Mutating a nanobody against a bacterial DUF882 protein

The target is a bacterial DUF882 domain-containing protein: MELFDAEKICRRNFLKICLFGGAAMALPVDALAKAVKKKTSREKILTLYNPNTGEYLKDIAFWKNGSYLTPEIKEINRFCRDFRNDEVTSIDKKLLDMLYDIHQKFPSKNSKIILVSAYRSPETNTFLRKTGHRVAKRSYHMEGKAFDVRIEGVSLANLRKVALRYGRGGVGYYPRSGFVHIDTGPVRSW

The starting nanobody, numbered sequentially along its chain, is: QVKLQQSGGGLVQPGGSLRLSCAASESSSNVIVTGWYRQAPGNQRELVATIWSLGSTKYADSVKGRFTISRDNAKNTVYLQMNNLEPGDTAVYYCNLIEWGSPGLFLRYWGQGTQVTVSS

Computed backbone of the complex, before any changes:
């Protein structure tokens, strides 16, 4: 078996912070200063690993100060592509927000999110149905509205519990397969 | 452990033909899809053609009607027949095989690459 090098250790040398107010003297680089200025940018950041491709997106900021960042969204869309035929779709931005919000409920807010499944093209979905796999004829994965995920250092049971409490879409529990399904469809669980 | 061995490339004049082969070291009931990709210098690798284990095929628009992907299950080999070649088809061609791994995971294998050069 030849796999891509899937476990390249990513050094988290996060030494930069943004400071405003002209008095950025001697503040610790790795600590967000409780500056009296409220000019620090607000960002939504994800760290994603795709075990099917071995690809890794470390600290990708897809939202900043009220706006989605188009280049970073495009990068996420490609990361989430159907790797079997390289088909790319636009991932629902609400799904990215949901994943971010759920992740933030855990102590390790920057831990790696294992993205087991994302976009599933119609071609792949048809194949799975024809080969006896239990997938829906229409799936939110086919619309870029679903992720199958786990989070490093978080039990699947706890991930499910937080996703259910978030309460803004579908939540599916797949402990034997090792993931929780989330989507931006109707609120429901299984 | 699947290994992919490629063959069949080379130098050809415009309008010529080549057939690329991608032989898998072992058969597997877990194969989902095999594809051919190509990469010209300075460009991103692009998908050229796929063949699914159930037989359906798909082609990039740039090669549709000129290239044919096929499979010989007895030899565990996938072929890319390339007809009416153009200078723009010059690239390194890679085969790629995807199979089921553990539940929720897939295994992806690449061949070593085969140079195709189309020049007058």

All structures and binding changes here are computed predictions, not measurements.

Q: The binder's tryptophan 52 (CDR2) goes to leucine and tryptophan 100 (CDR3) to threonine. Trp52 packs against the target's Arg84, Glu123, Thr124 and Phe127 and hydrogen-bonds to Glu123, while Trp100 meets the target's Leu128 and His133. Is affinity predicted to rise or fall?

A: It is predicted to fall, and no reliable pose emerges. Losing two large rings probably removes too much packing, though neither mutation can be blamed alone. The starting design remains the parent sequence, on which the next step builds.

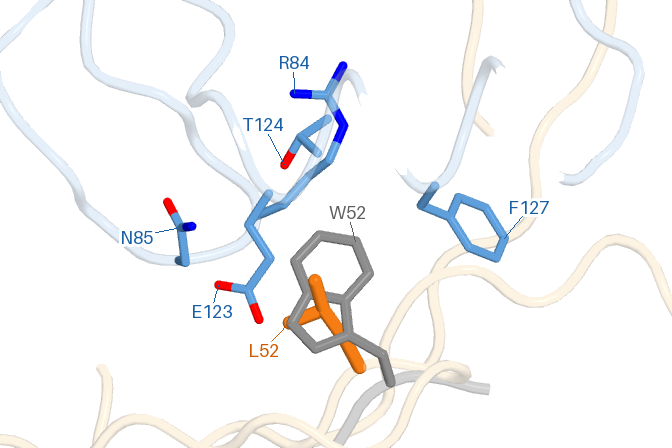
Tryptophan 52 to leucine near the target's Arg84, Glu123 and Phe127, with the old side chain gray, the new one orange and target residues blue. Each close-up shows one of several predicted models, with close polar atoms joined by dashes; the description keeps to bonds found in a majority of the models.

Q: The binder's Val33, in CDR1, rests against the target's Arg84. Where does valine 33 to isoleucine land relative to the parent sequence?

A: Below it in the prediction, with no dependable pose. The extra carbon may not fit beside the arginine. Valine stays.

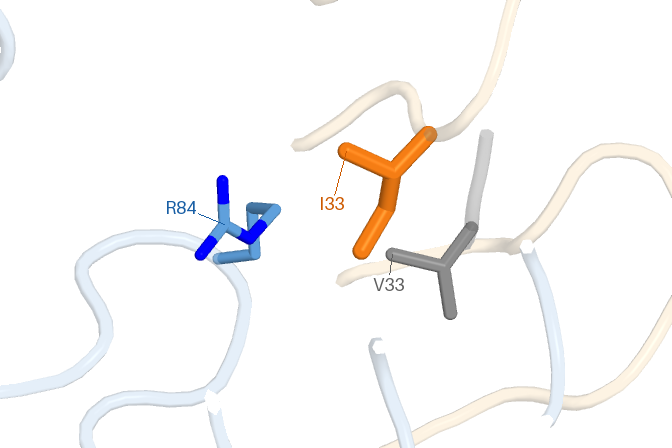
Valine 33 to isoleucine beside the target's Arg84.

Q: In the binder's CDR3, Ile98 packs against the target's Phe83 and Arg84, and Gly104 grazes the target's Val116. Do isoleucine 98 to tyrosine and glycine 104 to arginine make a stronger binder?

A: No, a much weaker one is predicted, and its placement is uncertain. Either larger side chain could crowd the loop. Both are dropped.

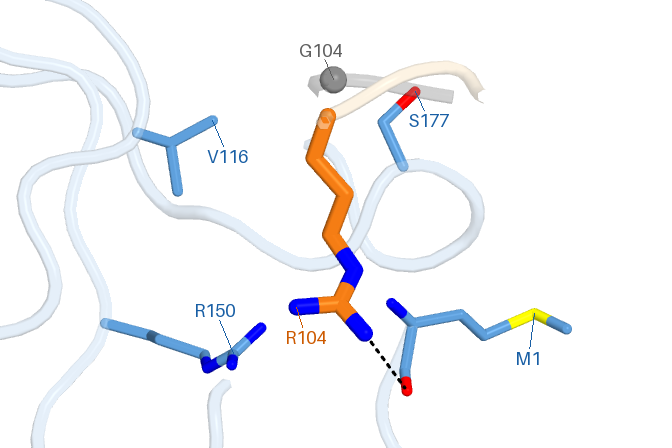
Glycine 104 to arginine with the target's Val116, Arg150 and Ser177.

Q: The binder's Leu105, in CDR3, has no consistent target contact. Does leucine 105 to methionine reduce affinity?

A: Yes, predicted affinity decreases, and the pose becomes unreliable. Contacts offer no explanation, and leucine stays.

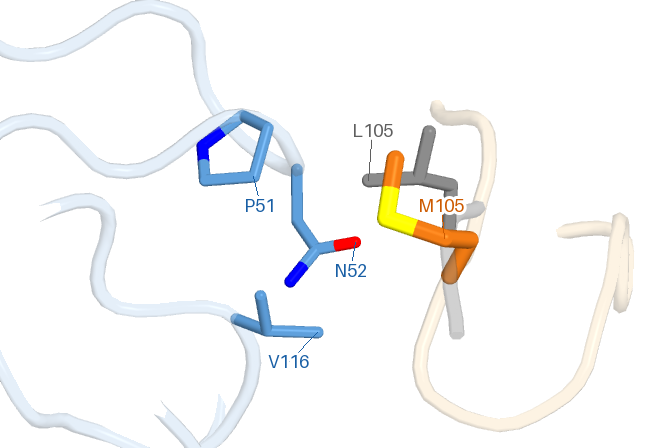
Leucine 105 to methionine with the target's Pro51, Asn52 and Val116.

Q: The binder's Trp52 and Trp100 both lean on the target helix running from Glu123 to Thr131. Do tryptophan 52 to asparagine and tryptophan 100 to phenylalanine leave affinity intact?

A: No, modelled affinity drops, with no trustworthy pose. A small polar asparagine is unlikely to replace an indole's packing, but the phenylalanine may also contribute. Both are discarded.

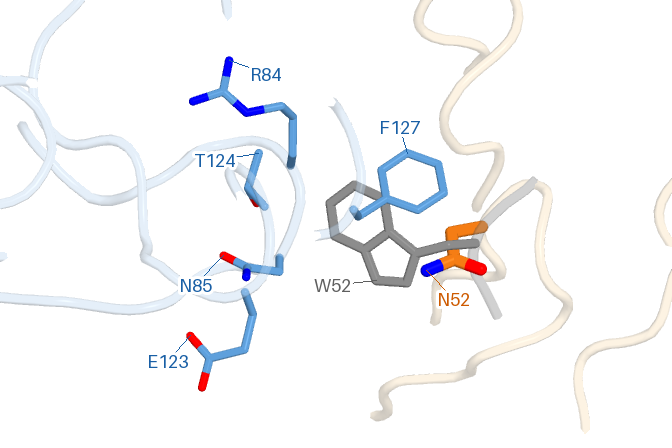
Tryptophan 52 to asparagine near the target's Arg84, Glu123 and Phe127.

Q: The binder's Gly101, in CDR3, makes no lasting target contact. Would ordering glycine 101 to valine give me a better binder?

A: No, a roughly equivalent one is expected. Valine makes no lasting contact either, but the pose shifts. The binder's Trp52 gives up the target's Phe127 and its hydrogen bond to Glu123 while reaching Asn85. The binder's Leu54 trades the target's Thr131 for Thr126, and the binder's Arg108 hydrogen-bonds to the backbone of the target's Phe83. These changes seem to cancel, and glycine stays.

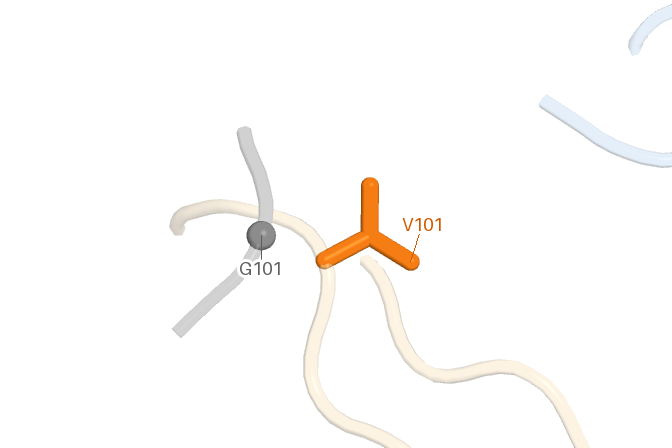
Glycine 101 to valine, with no target residue close enough to draw.

Q: The binder's Tyr109, in CDR3, has no steady hold on the target. Could you tell me whether tyrosine 109 to phenylalanine loses or gains affinity?

A: It gains predicted affinity and joins the parent sequence. Phenylalanine also lacks a steady contact, but the binder's Arg108 now packs against the target's Phe83, while the binder's Trp52 leaves the target's Arg84. Removing the hydroxyl may help indirectly, by changing how CDR3 sits.

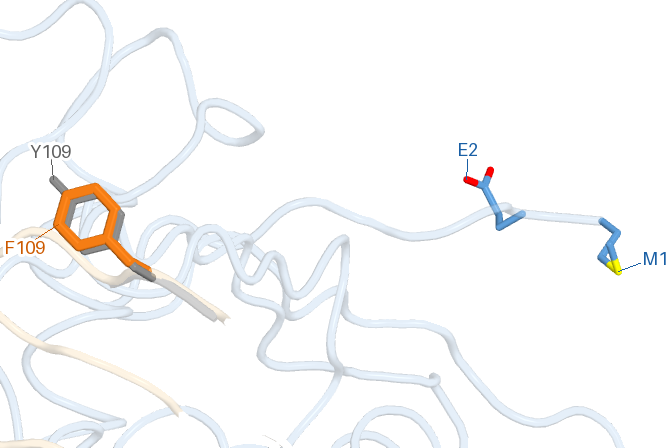
Tyrosine 109 to phenylalanine with the target's Met1 and Glu2.

Q: The binder's Ile32, in CDR1, packs against the target's Phe127. Where does isoleucine 32 to valine land relative to the parent sequence?

A: Above it in the prediction, so valine is carried forward. It still meets the target's Phe127, and the binder's Trp52 regains the target's Arg84. One carbon fewer may let the surfaces settle together while preserving the hydrophobic contact.

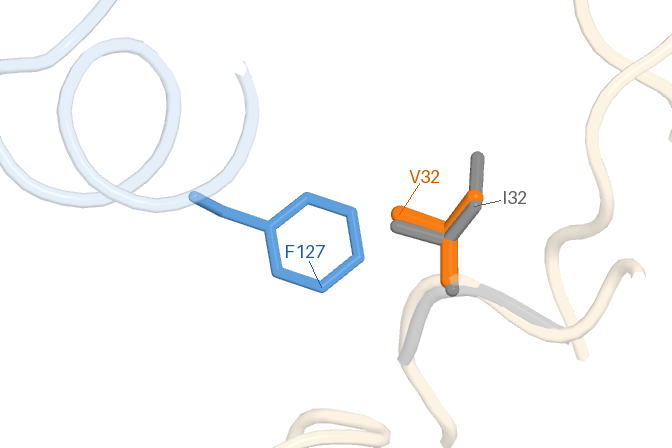
Isoleucine 32 to valine beside the target's Phe127.

Q: In the binder's CDR2, Trp52 spans the target's Arg84 and helix, and Lys58 forms a salt bridge with the target's Glu87. Do tryptophan 52 to tyrosine and lysine 58 to tyrosine make a stronger binder?

A: No, a far weaker one is predicted, and both are dropped. The binder's Tyr52 keeps its helix packing and hydrogen-bonds to the target's Asn85 and Thr124, but loses Arg84 and the bond to Glu123. The binder's Tyr58 touches the target's Asn85 and Glu87 without a charge to pair. Losing the indole, the salt bridge or both could be responsible.

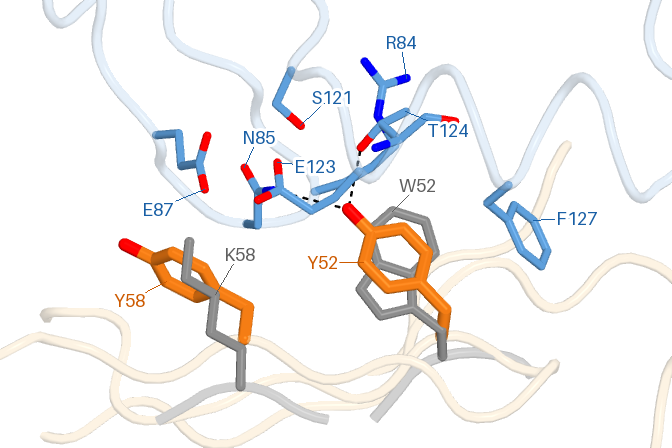
Tryptophan 52 to tyrosine and lysine 58 to tyrosine with the target's Asn85, Glu87, Thr124 and Phe127.

Q: In the current parent sequence, the binder's Leu105 lies against the target's Pro51. Does leucine 105 to methionine reduce affinity here?

A: Yes, computed affinity falls sharply. Methionine keeps that contact and the binder's Lys58 gains a salt bridge to the target's Glu123, but the binder's Trp52 loses its hydrogen bond there and its Arg108 leaves the target's Thr53. Branched leucine may steady the loop better than flexible methionine, and it stays.

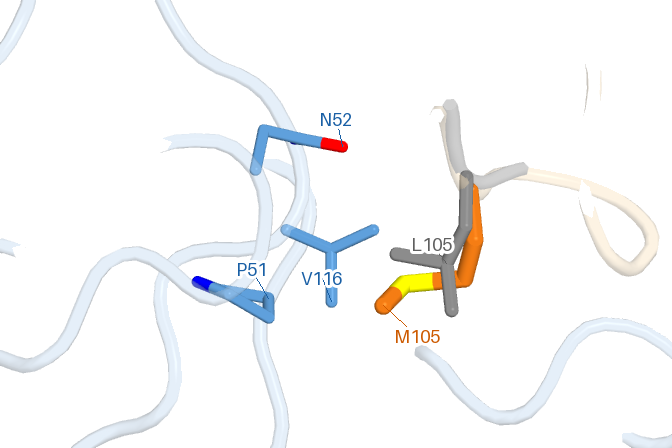
Leucine 105 to methionine near the target's Pro51, Asn52 and Val116.

Q: The binder's Gly104 just brushes the target's Asn52 and Val116. Does glycine 104 to leucine leave affinity intact?

A: No, predicted affinity drops steeply. Leucine reaches the target's Phe179, but the binder's Arg108 loses the target's Thr53. The loop may need glycine's small size or backbone freedom, which would also fit the earlier arginine variant. Glycine stays.

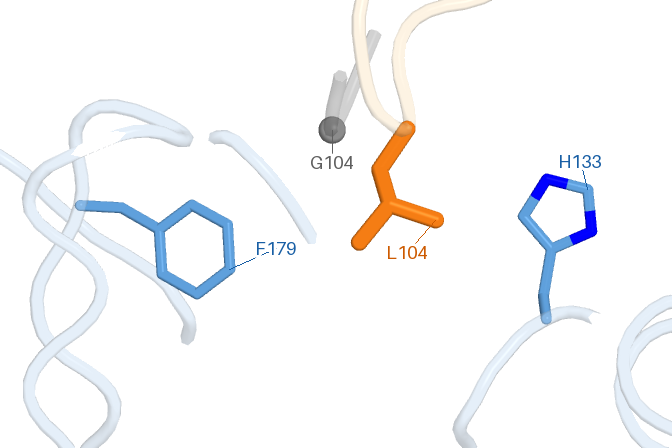
Glycine 104 to leucine with the target's His133 and Phe179.

Q: The binder's Val31, in CDR1, has no regular target contact, while its Trp100 now packs against the target's Phe127, Leu128 and His133. Would ordering valine 31 to lysine with tryptophan 100 to leucine give me a better binder?

A: Yes, a better one is predicted, and both enter the parent sequence. The binder's Lys31 skims the target's Phe127, and its Leu100 keeps Phe127 and His133 but not Leu128. The binder's Lys58 gains a salt bridge to the target's Glu123, as its Trp52 loses that hydrogen bond and the target's Arg84. A smaller hydrophobic side chain seems sufficient at 100, though neither mutation can claim the gain alone.

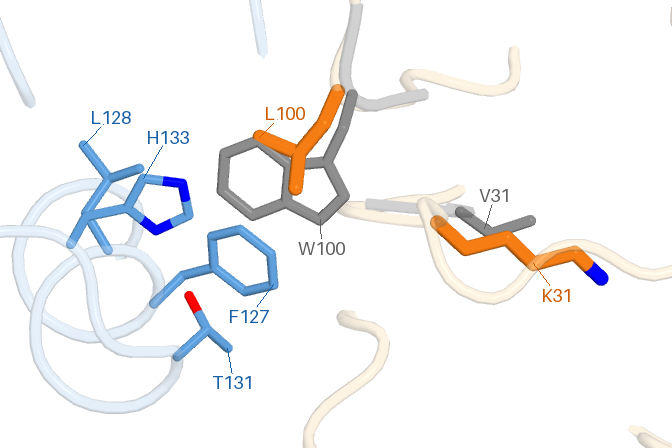
Tryptophan 100 to leucine and valine 31 to lysine with the target's Phe127, Leu128 and His133.

Q: The binder's Val32 sits against the target's Phe127. Does valine 32 to leucine lose or gain affinity?

A: It loses a great deal in the prediction, although leucine touches both the target's Phe127 and Arg84. With valine ahead of both isoleucine and leucine, this space appears to suit a compact side chain. Valine stays.

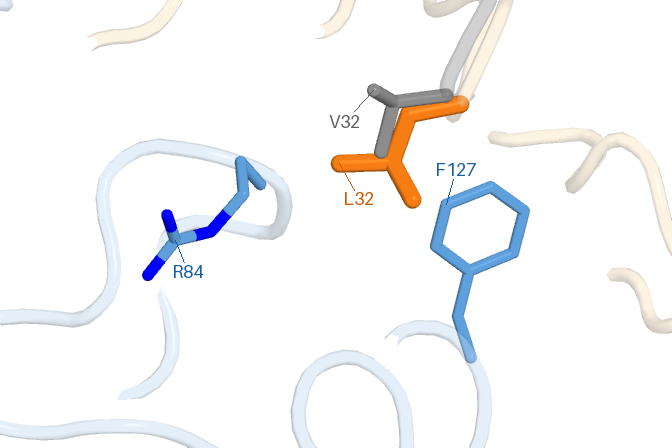
Valine 32 to leucine with the target's Arg84 and Phe127.

Q: The binder's Val33 meets the target's Arg84, and its Leu105 meets the target's Pro51. Where does valine 33 to isoleucine plus leucine 105 to methionine land relative to the parent sequence?

A: Far below it in the prediction, without a credible pose. Each fared poorly alone in earlier backgrounds, so both may contribute. Neither is kept.

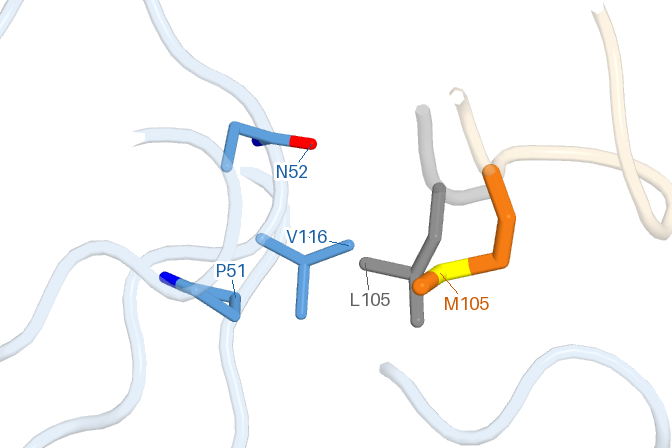
Leucine 105 to methionine alongside the target's Pro51, Asn52 and Val116.

Q: With the binder's Leu105 still against the target's Pro51, does leucine 105 to methionine alone make this parent sequence a stronger binder?

A: No, it is predicted to be weaker. Methionine retains the contact, so contacts do not explain the loss. Leucine is preferred in a third background and stays.

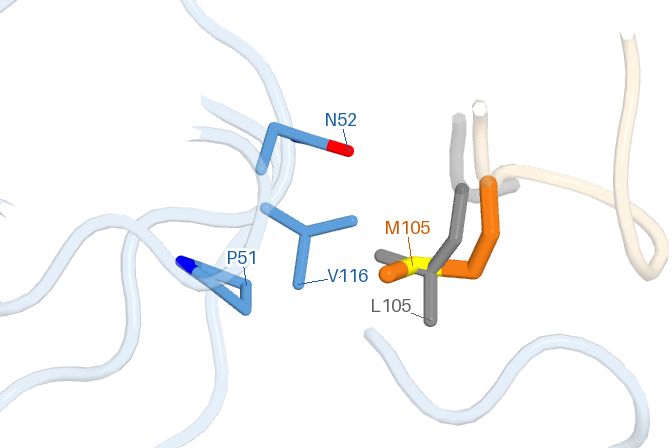
Leucine 105 to methionine shown with the target's Pro51, Asn52 and Val116.

Q: The binder's Ser53, in CDR2, lightly touches the target's Phe127. Does serine 53 to tyrosine reduce affinity?

A: Yes, modelled affinity decreases. Tyrosine makes only the same glancing contact, so it seems to add bulk without useful packing. Serine stays.

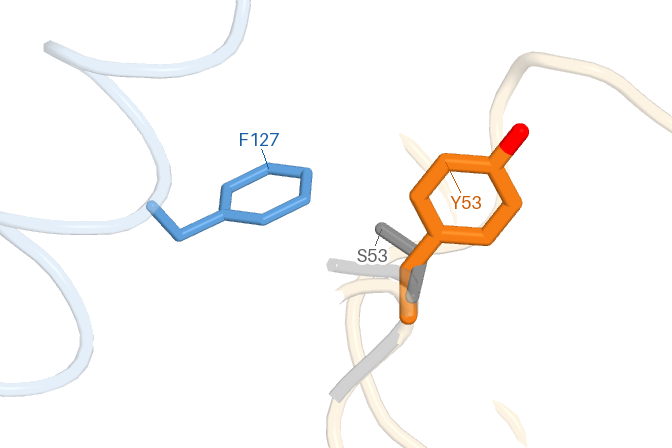
Serine 53 to tyrosine beside the target's Phe127.

Q: The binder's Trp52 now packs against the target's Asn85, Glu123, Thr124 and Phe127. Does tryptophan 52 to tyrosine, by itself, leave affinity intact?

A: No, predicted affinity drops heavily. Tyrosine hydrogen-bonds to the target's Asn85 and Thr124 but lets go of Phe127. As in the earlier tyrosine variant, new hydrogen bonds apparently cannot replace the broad indole. Tryptophan stays.

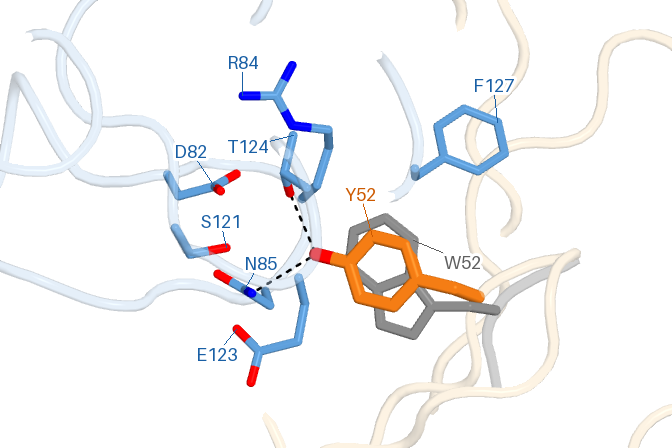
Tryptophan 52 to tyrosine with the target's Asn85, Glu123, Thr124 and Phe127.

Q: The binder's Ser53 only grazes the target's Phe127. Would ordering serine 53 to tryptophan give me a better binder?

A: No, a much worse one is expected. Tryptophan packs against the target's Phe127, Lys130 and Thr131, but the binder's Trp52 and Leu54 both lose Phe127, and Leu54 also loses Lys130. The ring seems to displace its neighbours. Serine stays.

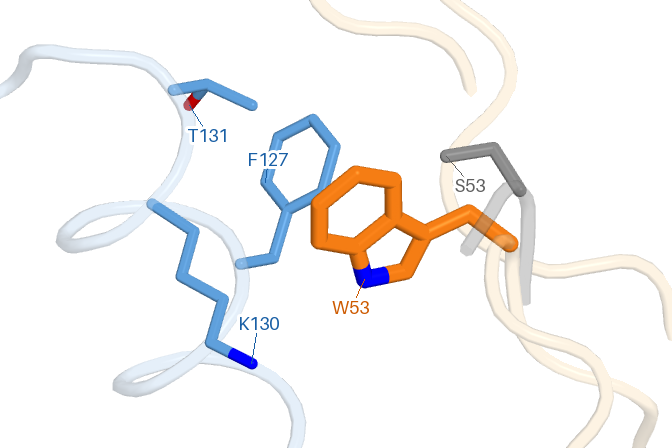
Serine 53 to tryptophan with the target's Phe127, Lys130 and Thr131.

The best design carries valine 31 to lysine, isoleucine 32 to valine, tryptophan 100 to leucine and tyrosine 109 to phenylalanine. It is predicted to bind far better than the start, with a confidently modelled interface: QVKLQQSGGGLVQPGGSLRLSCAASESSSNKVVTGWYRQAPGNQRELVATIWSLGSTKYADSVKGRFTISRDNAKNTVYLQMNNLEPGDTAVYYCNLIELGSPGLFLRFWGQGTQVTVSS

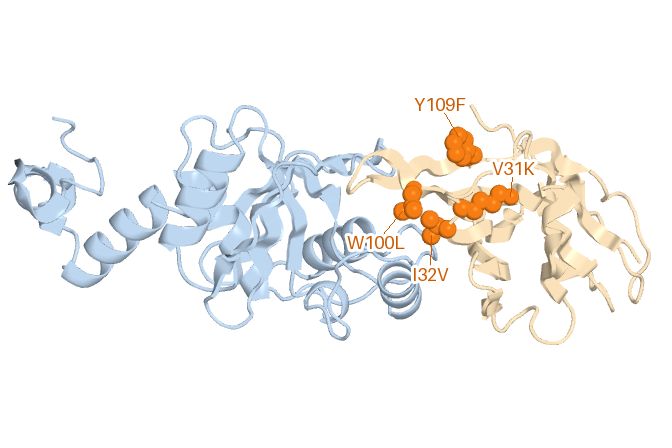
The whole final complex, with the target pale blue, the binder pale orange and side chains that differ from the start as orange spheres.

The predictions favor surrounding the target's helical Phe127 with hydrophobic binder side chains: a compact valine at 32, a broad tryptophan at 52, and leucines at 54 and 100, the latter adopted together with Lys31. The target's Phe83 and Arg84 form a second patch, covered by the binder's Val33, Ile98 and Phe106. The binder's Lys58 supplies positive charge to the target's Glu87 and Glu123, and its Leu105 rests on the target's Pro51. Binder positions 54 and 106 are untested, and 58 and 98 change only in pairs, so their needs are less certain.

On the binder, the predictions also favor phenylalanine at 109, serine at 53 and glycine at 104. They argue against larger side chains at 32 and 33, aromatic rings at 53, bulk at 104, methionine at 105, and trading Trp52's packing for tyrosine's hydrogen bonds.